User: How can a small helical binder grip a surface where oily side chains lie among charged and polar ones, which are costly to strip of water? The target is a gamma-glutamylcyclotransferase AIG2-like domain-containing protein from Polyangiaceae, and the binder has 71 residues.

Target sequence: MTTHEMVLFVYDNLMKGEEQHEWLATARPLGEATTTPEYALVDLGTTGALVQGGLVAVTGELYAIAPAALAALDVHRGHPILHRRAPIRLAGGQEAQAYLLSMEQAAGCRRVREGDWRKRRGAPGAVRARDNSPLVSWAKRRFDPPPR

Starting binder: MRMTYFQRLLKKQDKAVEEMKRDGIDEEMAKALIRHHLKKPFDNQIVAYKALIKIFGKEKADELYREVFGE

Modelled complex:
Amino acid sequence: MTTHEMVLFVYDNLMKGEEQHEWLATARPLGEATTTPEYALVDLGTTGALVQGGLVAVTGELYAIAPAALAALDVHRGHPILHRRAPIRLAGGQEAQAYLLSMEQAAGCRRVREGDWRKRRGAPGAVRARDNSPLVSWAKRRFDPPPR
Amino acid sequence: MRMTYFQRLLKKQDKAVEEMKRDGIDEEMAKALIRHHLKKPFDNQIVAYKALIKIFGKEKADELYREVFGE
Repeated sequence: MTTHEMVLFVYDNLMKGEEQHEWLATARPLGEATTTPEYALVDLGTTGALVQGGLVAVTGELYAIAPAALAALDVHRGHPILHRRAPIRLAGGQEAQAYLLSMEQAAGCRRVREGDWRKRRGAPGAVRARDNSPLVSWAKRRFDPPPR
Repeated sequence: MRMTYFQRLLKKQDKAVEEMKRDGIDEEMAKALIRHHLKKPFDNQIVAYKALIKIFGKEKADELYREVFGE
């Protein structure tokens, strides 16, 4: 590992075989890993989130990732504004970087009780209610003119 | 081929972004959008964040988010 690479722990749709794995195309896989049982995994719909302060050992994968690729992934995940990338503790005693949400951000989100994204059941997130956000409201005012 | 929910959400937001740029959006409206989206499912929060970056640039968008968090 070079002095500039960081070790990233991924636990959701960034894992091998998952939808967003391409973000790690230049990263070097280091194998499977599990956190200490001090976390929780929540299902946000398309993505997951790791939350500190739970009682679950979360299963995932480790990658050695260069600064440029990590910076791009940070923007994609909204670090530090939405997700926060921070050190987490692995079962073997090592640390790795991972994207975290706070307990407040994760409140009301479905827990993945097994701590393994691949074992999540159902996909209630597929039934996302109509987005009534200001952005959507703006779009609706622009797309609800009289028929042409 | 079938797009995922998140991919569909991103496409809808890209279209709205072009209209928002055309119509004009100021910083106070941007902060109102941020406050609203922070109460939505996280996929919507990410899409809103990406939209504000496209409108204001990353530095200004991050500043607006920090201002909302400091309220």

Model: It has to cover nonpolar surface while leaving buried polar groups with partners. All structures and binding effects here are computed estimates, with no experimental test behind them. The starting binder is our template, and it has no reliably modelled position on the target.

User: What do p.Phe42Gln, p.Asp43Glu and p.Ala51Asp do in the binder's third helix?

Model: Together they are predicted to be damaging. They remove an aromatic ring, lengthen one acidic side chain and add another, but neither binder docks convincingly, so contacts cannot explain the loss.

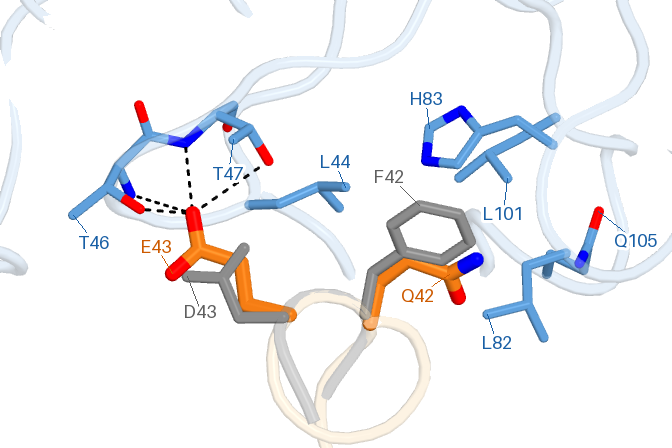
Substitutions p.Phe42Gln and p.Asp43Glu with target Leu44, Thr46, Thr47 and Leu82, showing old side chains in gray, new ones in orange and target residues in blue. Only one of the repeated predictions is pictured each time, with dashes for its possible hydrogen bonds; a bond that most other predictions lack is treated as absent in the text.

User: And p.His36Phe, in the second helix?

Model: It is predicted to be tolerated. Exchanging a polar ring for an oily one leaves the placement uncertain, and the template stays.

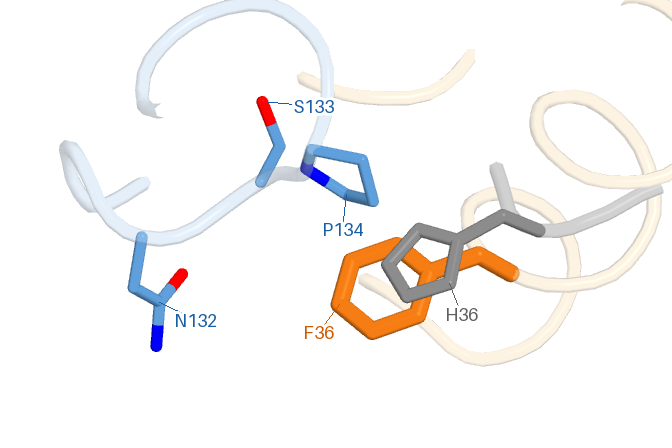
Substitution p.His36Phe with target Asn132, Ser133 and Pro134.

User: What about p.Phe6Ser and p.Glu19Leu in the first helix, with p.Leu38Gln in the second?

Model: This design is expected to be a weaker binder. Two hydrophobic residues turn polar and an acid turns hydrophobic, with no dependable interface to show which matters.

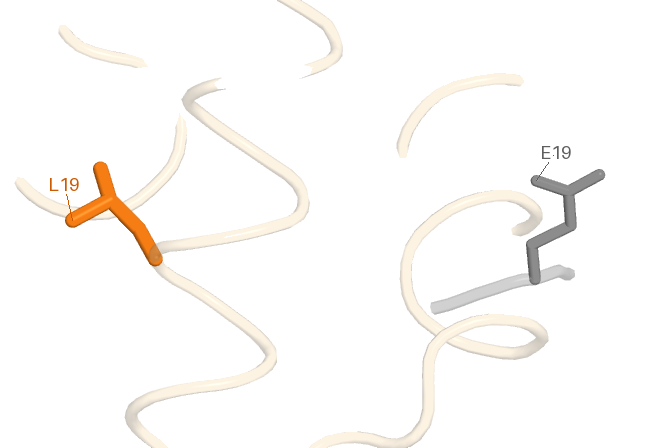
Substitution p.Glu19Leu, with the old binder overlaid on the new pose and no target residue near enough to draw.

User: Suppose we combine p.Tyr5Arg, p.His36Gln and p.Ile46Leu, one in each of the first three helices?

Model: The prediction is essentially unchanged. An added positive charge, an amide and a differently branched hydrocarbon leave the docking unresolved, and none is kept.

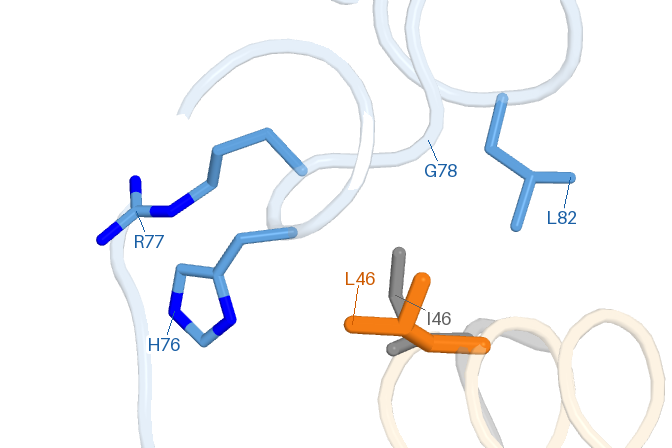
Substitution p.Ile46Leu with target His76, Arg77, Gly78 and Leu82.

User: How does p.Lys40Arg fare, in the loop before the third helix?

Model: It is predicted to be neutral. The positive charge remains, and arginine's extra hydrogen-bond donors bring no definite binding mode.

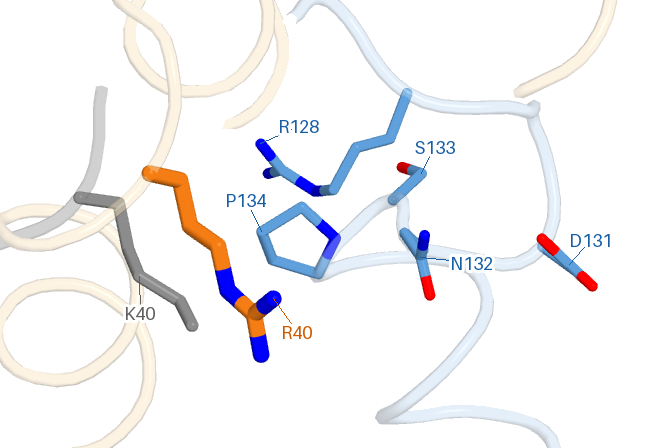
Substitution p.Lys40Arg with target Arg128, Asp131 and Asn132.

User: What of p.Asp43Asn and p.Lys50Arg in the third helix, plus p.Phe69His in the fourth?

Model: They give a predicted loss. An acid is neutralized, a base exchanged and a ring made more polar, but the model is too uncertain to single out a cause.

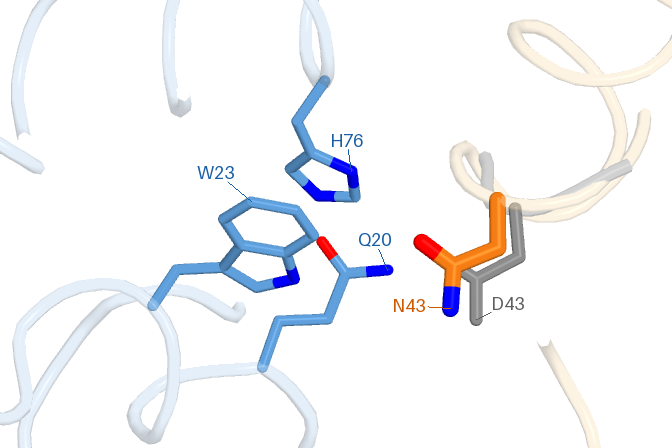
Substitution p.Asp43Asn with target Gln20, Trp23 and His76, the old binder overlaid on the new pose.

User: And p.Lys15Arg in the first helix, with p.Asp43Phe and p.Tyr49Asn in the third?

Model: Weaker binding is expected, again without trustworthy contacts. Every design altering binder Asp43 so far has lost ground, though always with other substitutions that could be responsible.

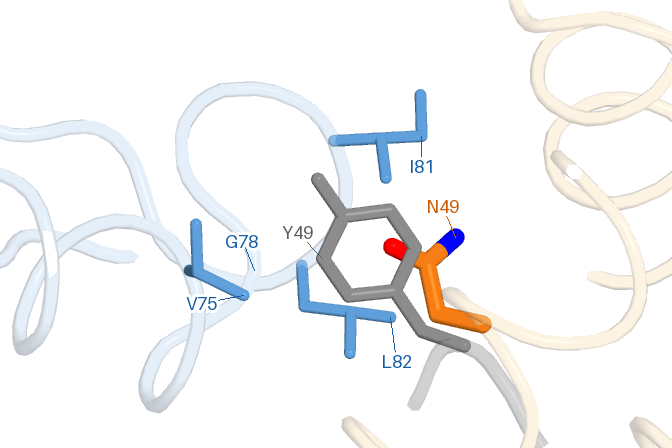
Substitution p.Tyr49Asn with target Val75, Gly78, Ile81 and Leu82.

User: What does p.Tyr49Val do alone?

Model: It is predicted to be damaging. Valine lacks tyrosine's reach and hydroxyl and suits a helix less well. Any of these could matter, since the binder's placement remains unclear.

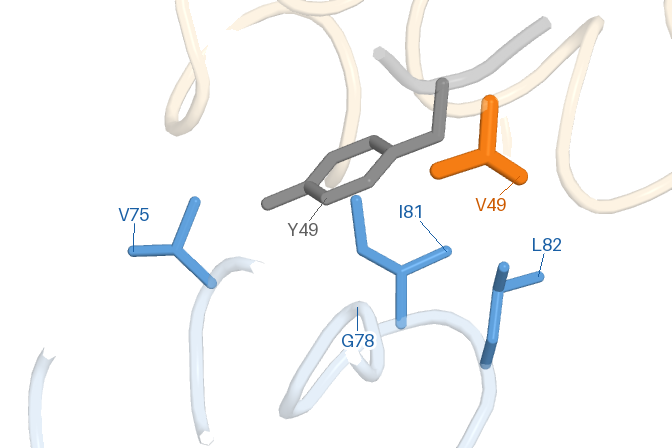
Substitution p.Tyr49Val with target Val75, Gly78, Ile81 and Leu82.

User: What about p.Met29Lys, in the second helix?

Model: The predicted effect is negligible. A flexible nonpolar chain becomes a charged one, with no settled interface in either case, and the template stands.

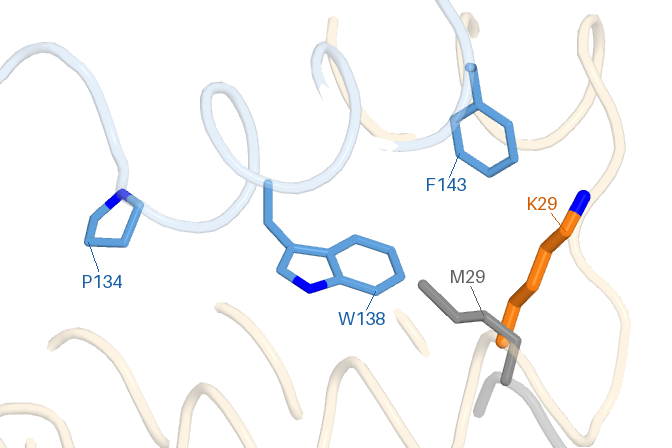
Substitution p.Met29Lys with target Pro134, Trp138 and Phe143.

User: How about p.Asp23Glu, p.Tyr49Trp and p.Tyr65Leu, in the first, third and fourth helices?

Model: The combination is a predicted loss, with no credible docking to explain it. Designs with asparagine, valine or tryptophan at binder position 49 all fare worse, suggesting a preference for tyrosine, although only valine appears alone.

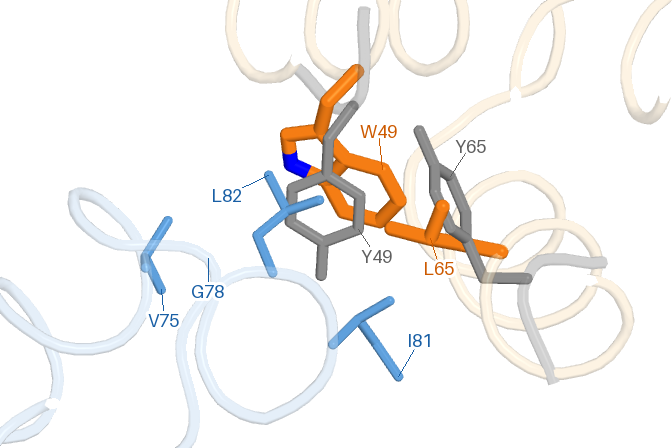
Substitutions p.Tyr49Trp and p.Tyr65Leu with target Val75, Gly78, Ile81 and Leu82.

User: And p.His36Ala?

Model: It is predicted to be tolerated. Removing this second-helix ring matters little while the binder has no defined seat. The starting sequence remains the template.

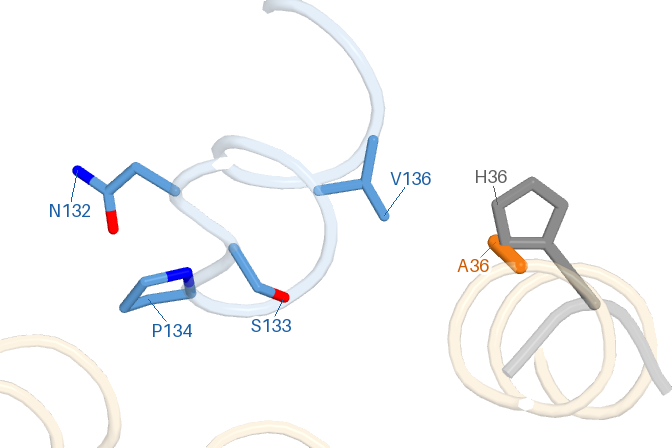
Substitution p.His36Ala with target Asn132, Pro134 and Val136.

User: What happens with p.Phe6Tyr, p.His36Gln and p.Ile53Val, across the first three helices?

Model: They are predicted to be advantageous, and this design becomes the template. Where no position could be trusted, there is now an interpretable interface. Binder Val53 rests against target Val75, a natural hydrophobic pairing. Binder Tyr6 grazes target Gln20 and His76, polar neighbors that may suit its hydroxyl, while binder Gln36 has no persistent partner. No one substitution can take the credit.

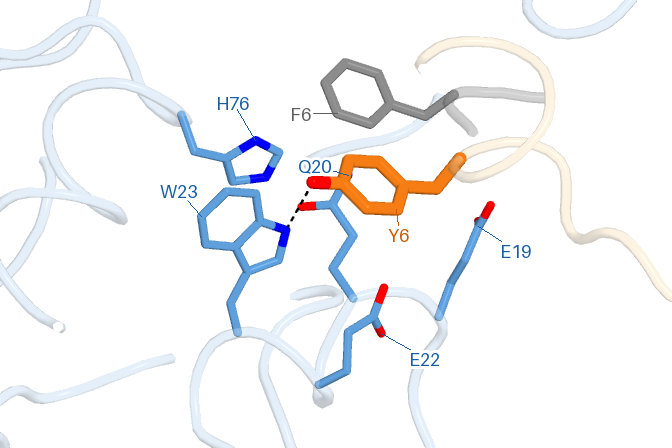
Substitution p.Phe6Tyr with target Glu19, Gln20, Trp23 and His76, the old binder overlaid on the new pose.

User: What if that first-helix position changes again, with p.Tyr6Thr?

Model: Predicted binding stays about level. Tyrosine's light touch on target Gln20 and His76 gives way to threonine nestling against target Glu19, with hydrogen bonds that include a backbone one. Binder Met29 also reaches target Pro145. The new polar contacts may only offset the lost ring, and the template keeps tyrosine.

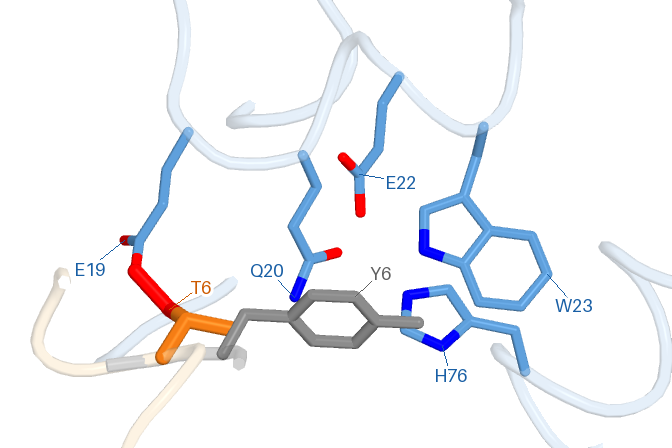
Substitution p.Tyr6Thr with target Glu19, Gln20 and His76.

User: And p.Ala48Val, in the third helix?

Model: It brings a predicted gain and joins the template. Neither alanine nor valine holds a lasting target contact here, but binder Asp43 and Asn44 now lie against target Ala129. The benefit may be indirect, with the extra bulk adjusting how this helix sits.

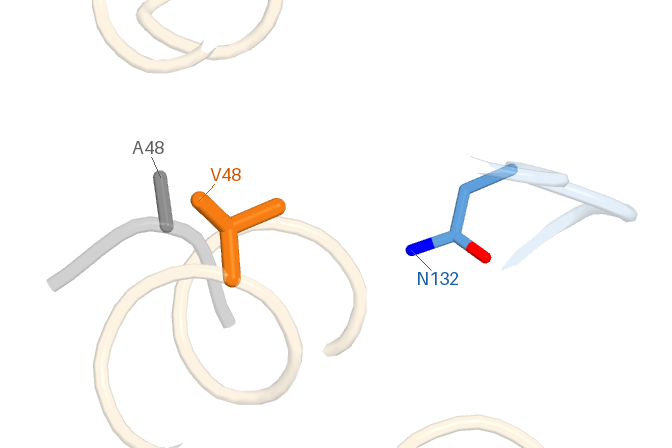
Substitution p.Ala48Val with target Asn132.

User: What about p.Asp26Asn in the first loop, p.Met29Lys in the second helix and p.Asn44Asp in the third?

Model: This design is expected to bind more weakly, so the template is retained. Binder position 26 has no stable target contact either way. Binder Met29 touches target Ala139, while binder Asn44 touches target Ala129 and hydrogen-bonds to the backbone of target Arg130. Their replacements keep none of this.

The binder also shifts. Its Tyr5 leaves target Arg128 and Ala129 for Glu19 and Gln20, and its Tyr6 moves from target Glu19 to Glu22. The new charges may resist burial, although p.Met29Lys alone makes little difference in the undocked starting binder.

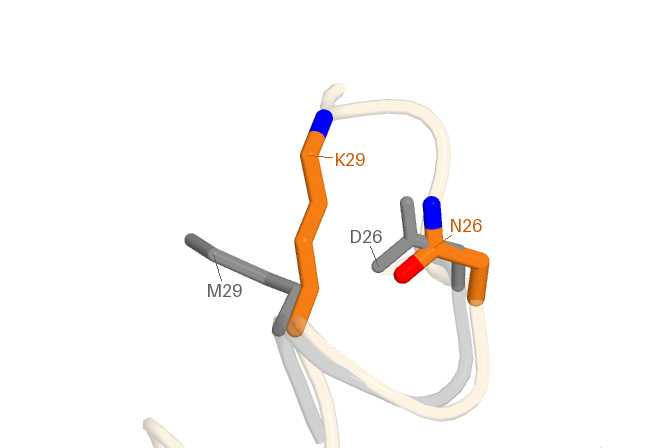
Substitutions p.Met29Lys and p.Asp26Asn, with the old binder overlaid on the new pose and no target residue near enough to draw.

User: And p.Tyr5Arg in the first helix, with p.Ile46Leu and p.Lys50Ala in the third?

Model: This is expected to be a much stronger binder, and it becomes the template. Binder Tyr5 lies against target Thr46, Arg128 and Ala129, hydrogen-bonding to the Ala129 backbone, whereas Arg5 forms a salt bridge with target Glu19. Binder Leu46 keeps isoleucine's contacts with target Arg77 and Leu82. Binder Lys50 leans on and hydrogen-bonds to target His76, whereas Ala50 only brushes target Val75.

As the binder repositions, its Asp23 meets target Arg142, its Gln36 hydrogen-bonds to target Arg141 and its Asp43 to target Thr47, while its Asn44 leaves target Ala129. Charge pairing and a smaller residue at 50 may allow a better fit, but their contributions cannot be separated. The same Arg5 and Leu46, alongside Gln36, give no predicted gain in the starting binder, so context appears to matter.

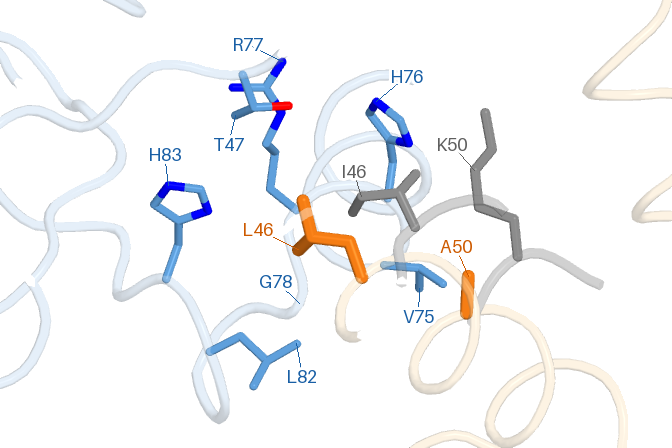
Substitutions p.Ile46Leu and p.Lys50Ala with target Val75, His76, Arg77 and Leu82.

User: Which design comes out best overall?

Model: That last one, with a confidently modelled interface and a large predicted gain over the start. It carries p.Tyr5Arg, p.Phe6Tyr, p.His36Gln, p.Ile46Leu, p.Ala48Val, p.Lys50Ala and p.Ile53Val.

Final binder: MRMTRYQRLLKKQDKAVEEMKRDGIDEEMAKALIRQHLKKPFDNQLVVYAALVKIFGKEKADELYREVFGE

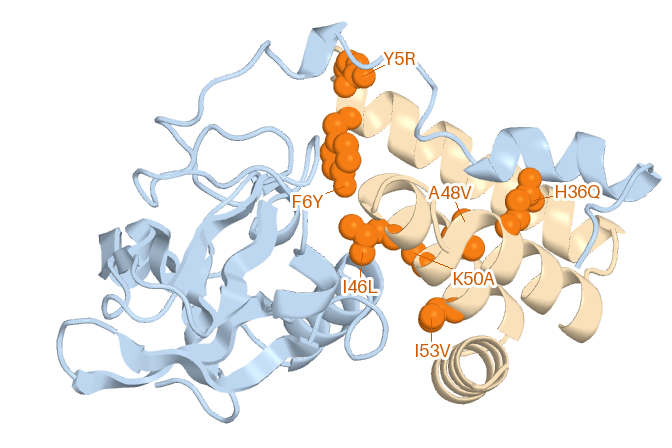
The final complex, with the target in pale blue, the binder in pale orange and side chains that differ from the start as orange spheres.

User: What does this target want from a binder?

Model: The predictions favor hydrophobic cover for two patches, though most positions are not examined singly. At one, binder Phe42, Leu46 and Tyr49 gather around target Leu82, Val53 meets target Val75, and Tyr49, Tyr65 and Phe69 cover target Ile81. Binder Tyr49 also hydrogen-bonds to the backbone of target His79, which may explain the preference for tyrosine. At the other, binder Met20, Ile25, Met29 and Leu33 surround target Trp138, while Ala16, Val47, Val48 and Ala51 cover target Pro134 and Leu135.

Around these patches, the models favor matched polar groups: binder Arg5 for target Glu19, Asp23 for target Arg142, Gln36 for target Arg141, Tyr6 for target Trp23, and Asp43 for target Thr46 and Thr47. Small alanine fits at binder position 50.

The predictions argue against replacing binder Tyr49 and, less firmly, against making binder positions 42 and 51 polar or charging positions 29 and 44 together. Like charges are also worth keeping apart: binder Arg35 remains close to target Arg148, a possible repulsion that no design here addresses.